Editing a nanobody against a bacterial DnaD domain-containing protein

The target, a bacterial DnaD domain-containing protein: MFFSVEFICSVGIPLSEIAITELGEFCNTFGSELIIEAVNRAIDENAPKWRYIRSILVSWEKKRVKTINDVAALDSQFEISK

The starting nanobody, numbered sequentially like the target: EVQLVESGGGLVQAGGSLRLSCAASGFLSSVFVFTWYRQAPGKEREWVAAITSRGRTNYADSVKGRFTISRDNSKNTVYLQMNSLKPEDTAVYYCNVVDFPSATSYDDYWGQGTQVTVSS

Co-folded model of the target and the binder:
């Protein structure tokens, strides 16, 4: 959890105390690699804010994402369906 | 131990450009963030721009569209291209890296700073 907070803050995304608590819960679910990936995606979409990061993590939770390979599989499935 | 050395600061007229460099020596893990930070006399430190080990960038609103952060992965060197400089950009610019060697720890390193002065 400490490293995820520091990473998000160092890229210029402020976190409230409530956001830090929620992040801790997501860290238990996803691990650091997936948290970093969600942050990178928010920056890529020009939406560097906790609410957007949170929406990515909630979506992955619903889709039962467990590893970075699961995210890659979802991306490939989306490309095939279109 | 990581050491950071900034260079490229100086005196420039408003509307001009400067390119700052930050050379990192030592060992960085696979996850880190380089940040440019500035501090003008009598003001608090201001976050300016960041680039991640994966190449993702973010900028403060006050510099967006004018400054570009970039990194040479082979040299662990970070650059800040500053265009359309204004007197308000006058500050000491600091390079910072936060290295994340594990899921539960980080190390924070700072350079000594380089002065940028923009005259009107």
């Amino acid at each position: 959890m400490f490293f995820s907070v520091e990473f998000i803050c160092s890229v210029g995304i402020p976190l409230s105390e409530i956001a830090i608590t929620e992040l801790g819960e997501f860290c238990n679910t996803f691990g650091s690699e997936l948290i970093i990936e969600a942050v990178n995606r928010a920056i890529d979409e020009n939406a560097p804010k906790w609410r957007y990061i949170r929406s990515i993590l909630v979506s992955w939770e619903k889709k039962r994402v467990k590893t970075i390979n699961d995210v890659a599989a979802l991306d490939s499935q989306f490309e095939i369906s279109k | 131990e990581v050491q950071l050395v900034e260079s490229g600061g100086g005196l420039v007229q408003a509307g001009g450009s400067l390119r700052l460099s930050c050379a990192a020596s030592g060992f960085l893990s696979s996850v880190f963030v380089f940040t440019w930070y500035r501090q003008a006399p009598g003001k608090e430190r201001e976050w300016v721009a960041a680039i991640t080990s994966r190449g993702r960038t973010n900028y403060a609103d006050s510099v967006k569209g004018r400054f570009t952060i970039s990194r040479d992965n082979s040299k662990n060197t970070v650059y800040l291209q500053m265009n359309s400089l204004k007197p308000e950009d006058t500050a000491v610019y600091y390079c910072n890296v936060v290295d994340f060697p594990s899921a539960t720890s980080y190390d924070d390193y700072w350079g000594q700073g380089t002065q940028v002065t923009v005259s009107s």

Every structure and binding outcome here comes from prediction, and none has been measured.

Design 1. Bottom line on changing the binder's R to Y at position 56, N to L at 58 and Y to N at 106: much poorer predicted binding. In CDR2, R56 forms a salt bridge with target D44, and N58 hydrogen-bonds to the backbone of target V11. In CDR3, Y106 rests against target E6. The edits remove a charge, a polar side chain and a ring together, so none can be singled out. No reliable pose emerges, and the starting nanobody remains the current lead.

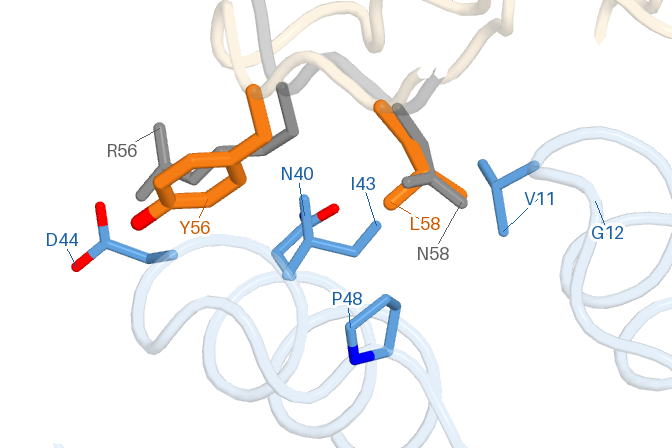
R to Y at 56 and N to L at 58 near target V11, D44 and P48, with old side chains gray, new ones orange and target residues blue. In every panel, a dashed line is a polar contact in that particular model; a bond that most other predictions lack is treated as absent in the text.

Design 2. Once the binder has T to F at position 52, R to Q at 56 and S to L at 102, the predicted interaction is severely undermined. T52 in CDR2 only grazes target F7, V11 and N40, as S102 in CDR3 does target F3. Bulkier replacements might crowd these spots, while glutamine cannot keep R56's salt bridge. The complex cannot be modelled with confidence, and the edits are dropped.

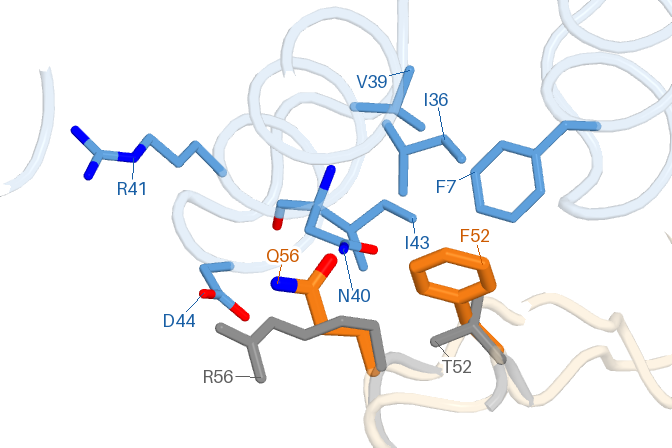
R to Q at 56 and T to F at 52, overlaid on the earlier pose near target F7, N40 and D44.

Design 3. T to S at position 57 is likely neutral for binding, relative to the current lead. This CDR2 residue brushes target I43 both before and after. Serine keeps the hydroxyl and gives up a methyl group that apparently contributes little. The current lead keeps T57.

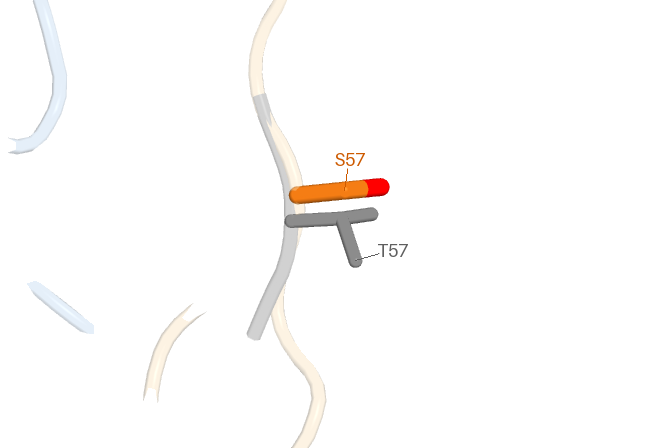
T to S at 57, with no target residue near enough to draw.

Design 4. Bottom line on T to A at position 52, R to L at 56 and S to D at 105: far poorer predicted binding. Leucine could mimic the way R56 lies against target N40 and I43, but not its attraction to target D44. The other edits trim a marginal CDR2 contact and put a charge in CDR3 near the hydrophobic target F3. With no dependable pose, the cause stays open, and nothing is kept.

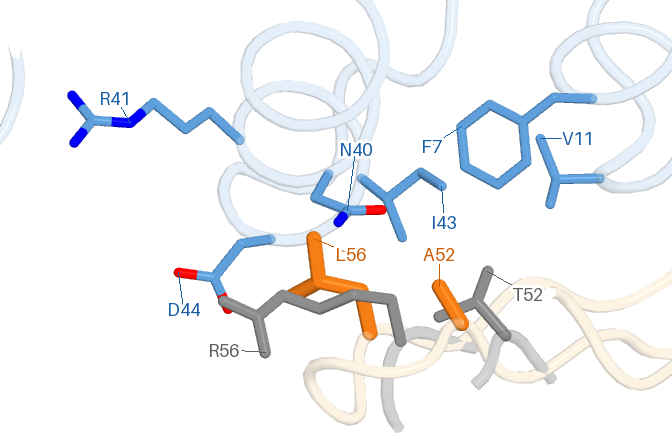
R to L at 56 and T to A at 52, beside target F7, N40, I43 and D44.

Design 5. With V to N at position 33 and N to I at 58, the modelled interaction is undermined. V33 in CDR1 nestles against target F7, S10 and V11, a largely nonpolar patch ill suited to an amide. Isoleucine at 58 has no side-chain group that can hydrogen-bond to the target backbone. Either could explain the result. The pose is uncertain, and the current lead stands.

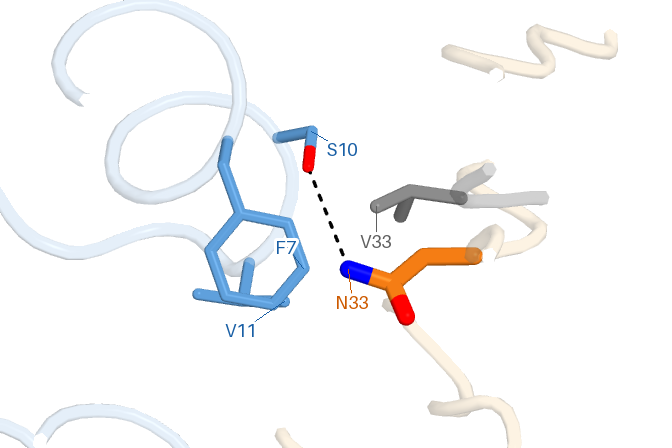
V to N at 33, beside target F7, S10 and V11.

Design 6. Y to K at position 106 is likely detrimental to binding, relative to the current lead. The CDR3 tyrosine lies against target E6, and lysine might seem a natural partner for that acid, yet no trustworthy pose results. The broad ring probably offers more here than a flexible, charged chain does. Y106 stays.

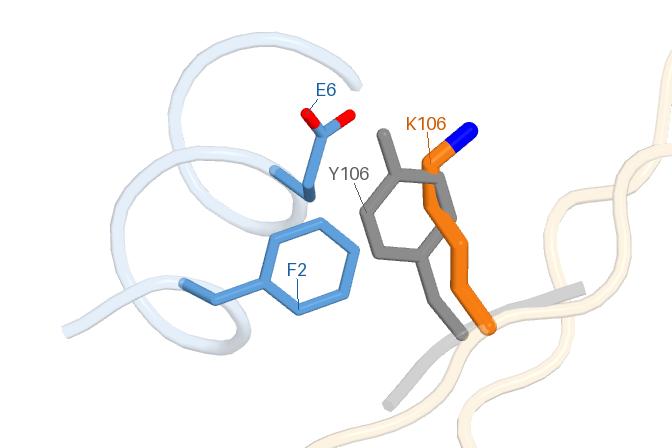
Y to K at 106, beside target F2 and E6.

Design 7. Bottom line on V to I at position 31, N to T at 58 and A to S at 103: improved predicted binding. In CDR1, the longer I31 holds on to target F7 and also reaches target I36, a good hydrophobic match. T58 preserves the hydrogen bond to the target V11 backbone while shifting from target P48 to I43. CDR3 position 103 still skims target F3 and S32, and binder A50 loosens its contact with target V11. The added reach of I31 is a plausible source of the gain, though it is not tested alone. All three edits enter the current lead.

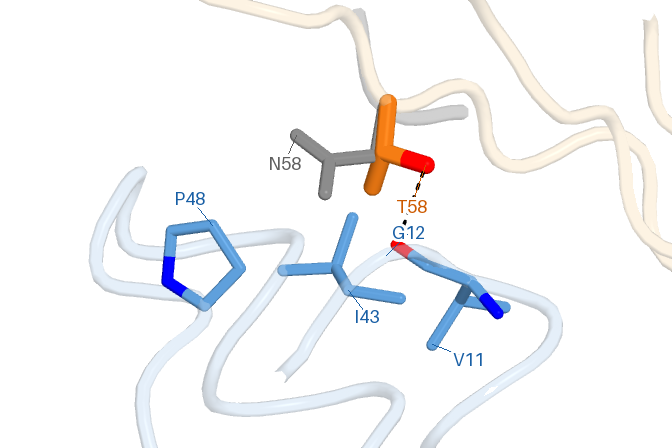
N to T at 58, beside target V11, G12, I43 and P48.

Design 8. Once F to M at position 100 and S to Y at 102 are made, the predicted interaction is badly undermined. F100 in CDR3 sits against F3, E6 and F7 on a target helix, where its ring can meet other aromatic rings. Methionine is hydrophobic but lacks that flat face, and tyrosine adds bulk where S102 hardly reaches target F3. The model finds no convincing pose, and both edits are discarded.

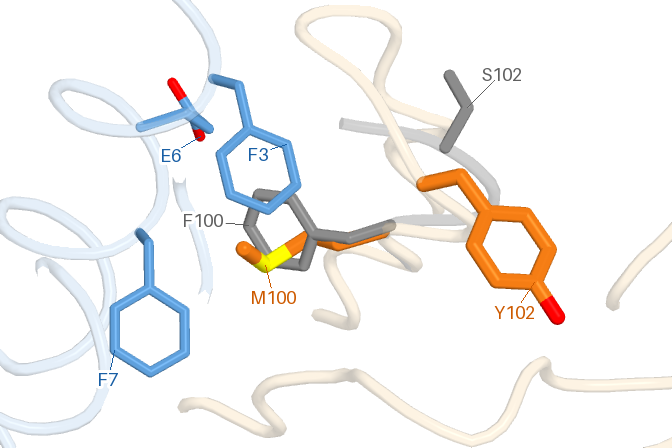
F to M at 100 and S to Y at 102, overlaid on the earlier pose near target F3, E6 and F7.

Design 9. Together, A to V at position 50, S to L at 102 and Y to R at 106 are likely very detrimental to binding. A50 in CDR2 lies at the edge of target S10 and V11, perhaps with little room to grow, and S102 is enlarged too. Arginine replaces the Y106 ring with a positive charge, echoing design 6. No reliable pose shows which matters most, and the current lead is unchanged.

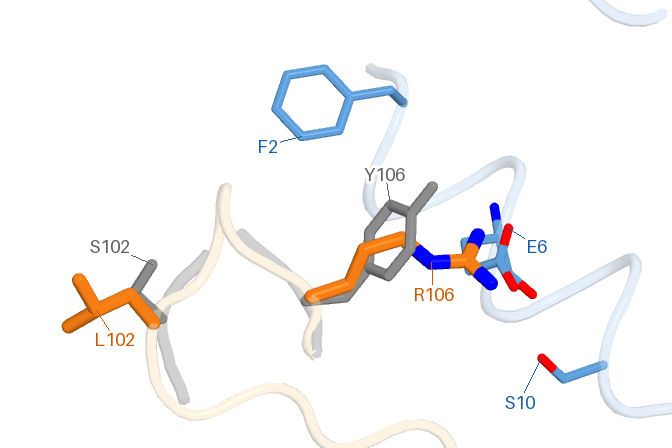
Y to R at 106 and S to L at 102, overlaid on the earlier pose near target F2, E6 and S10.

Design 10. Bottom line on F to W at position 100, S to T at 103 and T to F at 104: much poorer predicted binding. All three CDR3 side chains grow. Tryptophan stays aromatic but may not fit where F100 meets target F3, E6 and F7, while positions 103 and 104 had only slight contact with target F3. Crowding is a reasonable guess, but the pose is unresolved. None is carried forward.

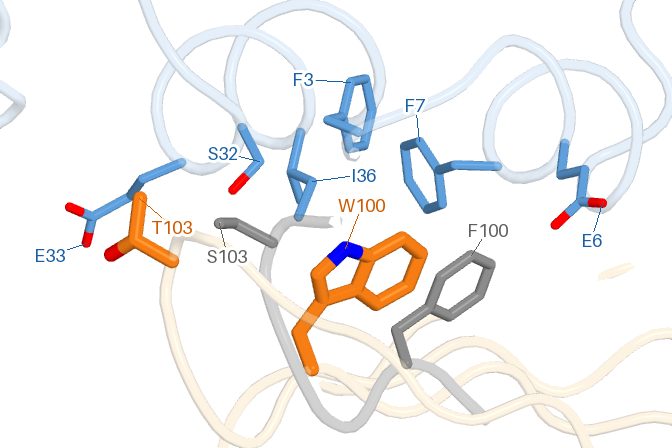
F to W at 100 and S to T at 103, near target F3, E6, F7 and S32.

Design 11. Once V to T at position 98 is made, the modelled interaction is sharply undermined. In the current lead, this CDR3 valine presses against target E6. Threonine has nearly the same shape, with a hydroxyl replacing a methyl, yet the complex loses any dependable pose. That suggests the position needs a nonpolar surface, even beside a charged target residue. V98 is retained.

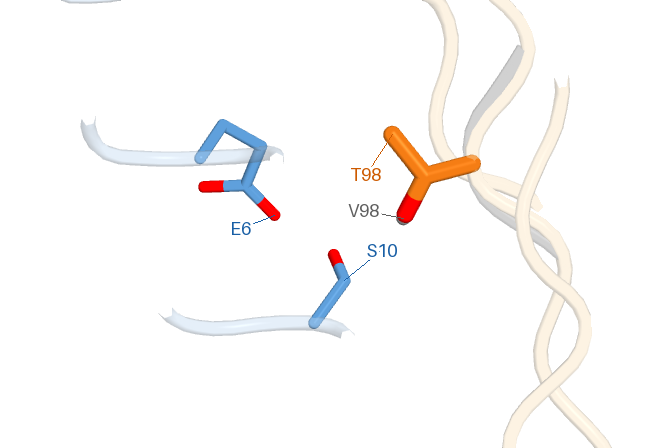
V to T at 98, overlaid on the earlier pose near target E6 and S10.

Design 12. The pairing of T to S at position 35 and S to L at 103 is likely very detrimental to binding. T35 in CDR1 hydrogen-bonds to the backbone of target S10. Serine could do so too, but lacks the methyl that may hold the hydroxyl in place. Leucine adds bulk where S103 just brushes target F3 and S32. The pose becomes uncertain, neither edit can be blamed alone, and both are dropped.

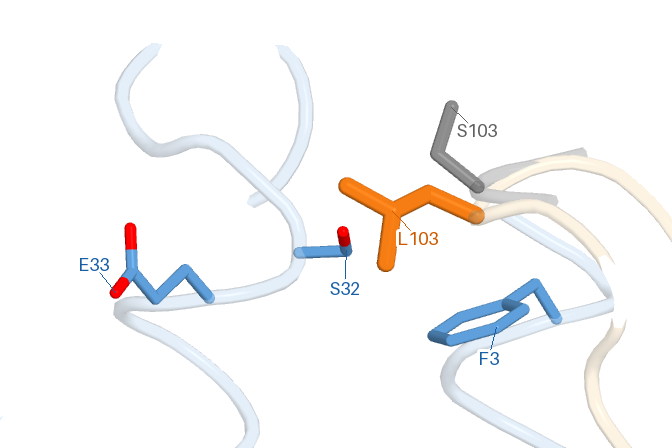
S to L at 103, overlaid on the earlier pose near target F3, S32 and E33.

Design 13. Bottom line on D to T at position 108: improved predicted binding. D108 in CDR3 has no lasting contact with the target, whereas T108 lightly touches target E6. So faint a contact explains little by itself, but removing a negative charge near that glutamate may relieve repulsion. T108 joins the current lead.

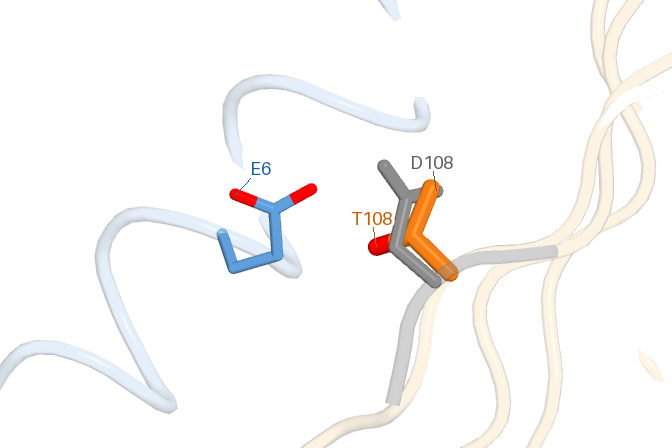
D to T at 108, beside target E6.

Design 14. After T to Y at position 35, the predicted interaction is severely undermined. Tyrosine also carries a hydroxyl, but at the far end of a large ring. It probably cannot reproduce T35's short-range hydrogen bond to the target S10 backbone, and may collide with the helix. No credible pose is found, so T35 stays.

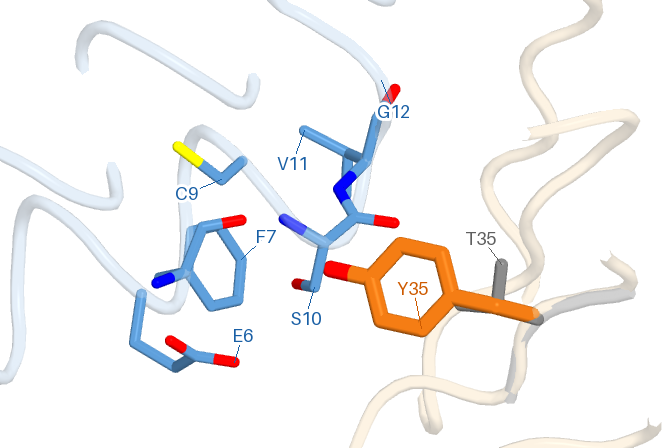
T to Y at 35, overlaid on the earlier pose near target F7, S10 and V11.

Design 15. Combining R to G at position 54 with T to N at 58 is likely beneficial for binding, relative to the current lead. R54 in CDR2 forms a salt bridge with target E37 in the starting nanobody, but by now has no stable contact, and glycine makes none either. The restored N58 keeps the hydrogen bond to target V11 and moves from target I43 back to P48, while binder A50 settles against target V11 again. That fit may help, as may a more flexible loop, but the two cannot be separated. Both edits pass into the current lead.

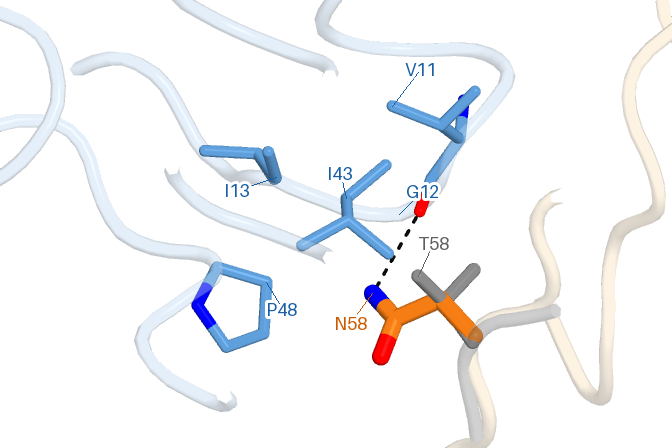
T to N at 58, beside target V11, G12, I43 and P48.

Design 16. Bottom line on I to F at position 31, V to R at 33 and F to L at 100: far poorer predicted binding. All three original binder residues touch target F7. The edits put a rigid ring where I31 fits against target I36, bring a long charged chain into V33's nonpolar patch and remove the F100 ring. Any of these could disrupt the hydrophobic cluster. No pose can be trusted, and the current lead holds.

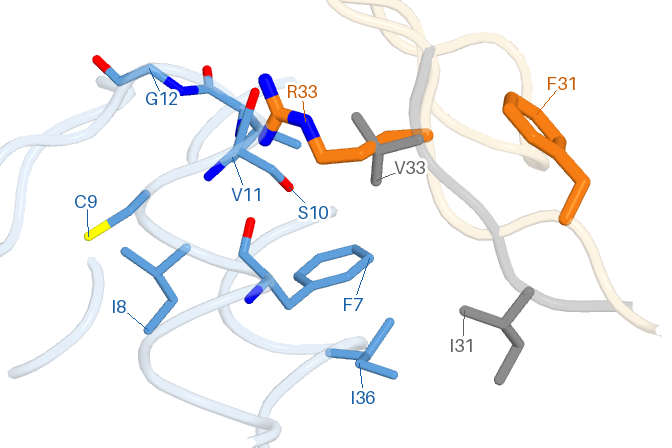
V to R at 33 and I to F at 31, overlaid on the earlier pose near target F7, V11 and I36.

Design 17. Once R to Q at position 56 is made, the modelled interaction is greatly undermined. R56 lies along target N40 and I43 and pairs with target D44. With the shorter, neutral glutamine, the nanobody adopts a different pose, in which Q56 merely grazes target I18. This lone edit suggests that arginine's charge and reach anchor the pose, and its loss may also have contributed in designs 1, 2 and 4. R56 is kept.

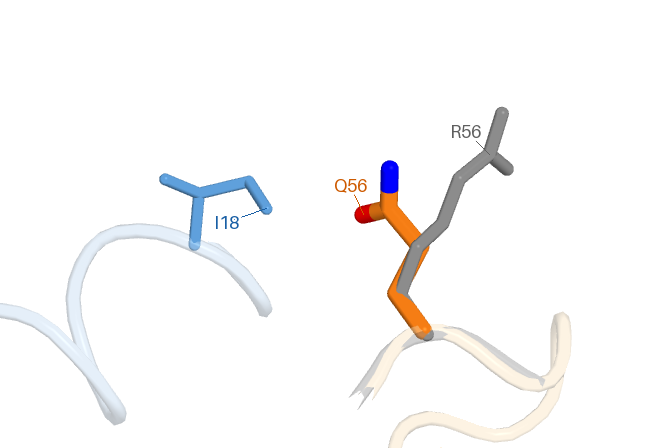
R to Q at 56, with the old binder overlaid on the new pose near target I18.

Design 18. Taken together, A to F at position 50, Y to R at 106 and T to N at 108 are likely very detrimental to binding. A ring may not fit where A50 meets target V11. Y106 now rests on target F2 as well as E6, so arginine gives up an aromatic pairing, and asparagine alters T108's faint contact with target E6. Without a reliable pose these effects stay entangled, and none of the edits is adopted.

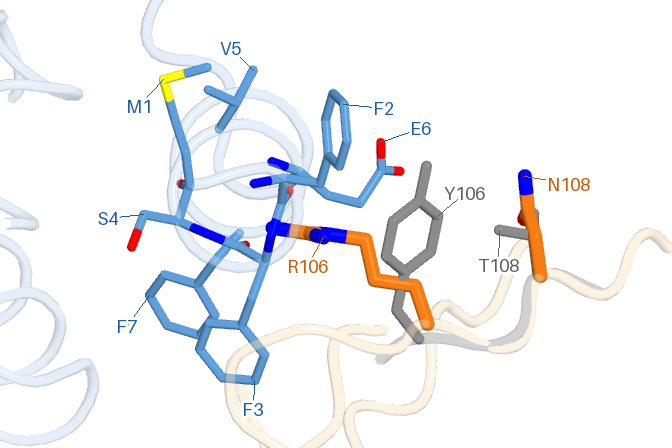
Y to R at 106 and T to N at 108, overlaid on the earlier pose near target F2, F3 and E6.

Design 19. Bottom line on S to P at position 30, S to A at 103 and D to R at 107: predicted binding essentially unaffected. Position 30 in CDR1 and position 107 in CDR3 make no persistent target contact before or after, which may be why a proline and a charge reversal are tolerated. Alanine at 103 skims target F3 and S32 just as serine does. The current lead stays as it is.

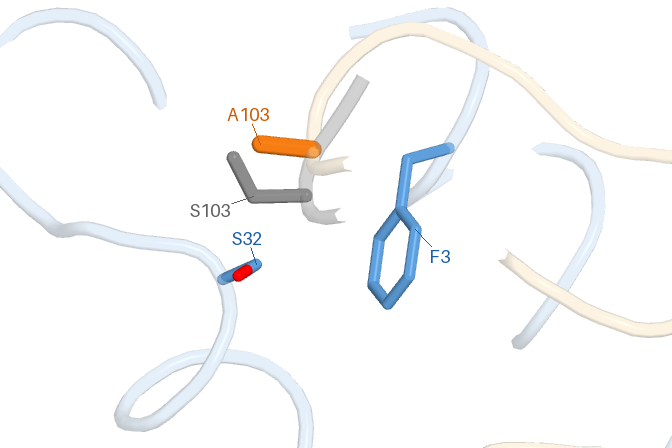
S to A at 103, beside target F3 and S32.

The best overall is design 15: EVQLVESGGGLVQAGGSLRLSCAASGFLSSIFVFTWYRQAPGKEREWVAAITSGGRTNYADSVKGRFTISRDNSKNTVYLQMNSLKPEDTAVYYCNVVDFPSSTSYDTYWGQGTQVTVSS

It differs from the start by V to I at position 31, R to G at 54, A to S at 103 and D to T at 108. Its predicted binding is far better, although its modelled interface is only moderately confident.

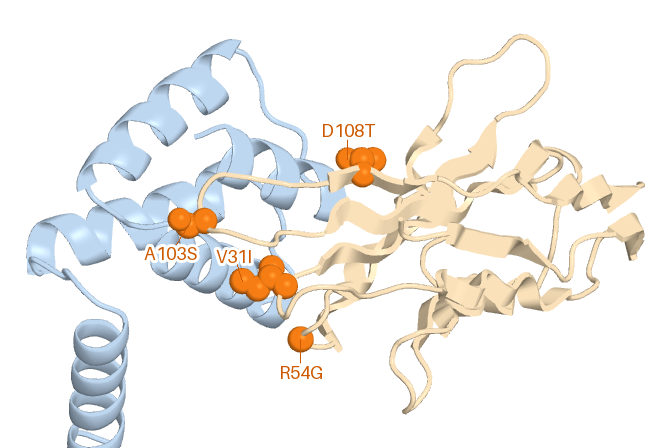
The whole final complex, with the target pale blue, the binder pale orange and side chains that differ from the start as orange spheres.

For this target, the predictions favor a close-fitting hydrophobic cluster around target F7: binder I31 reaching toward target I36, V33 against target V11, and F100 beside target F3. Next to target E6, they favor nonpolar V98, aromatic Y106 and a neutral threonine over aspartate at binder position 108.

They also favor keeping the polar anchors. Binder T35 and framework W47, which is never edited, hydrogen-bond to the target S10 backbone. Asparagine or threonine at binder position 58 does the same for target V11, and binder R56 supplies the positive charge for target D44.

The clearest things to avoid, each predicted from a lone edit, are glutamine at binder position 56, tyrosine at 35, threonine at 98 and lysine at 106. Larger side chains at 50 and 102, and substitutes for V33 or F100, also fare poorly in the models, but only alongside other edits. Binder positions 30, 57 and 107 appear more forgiving.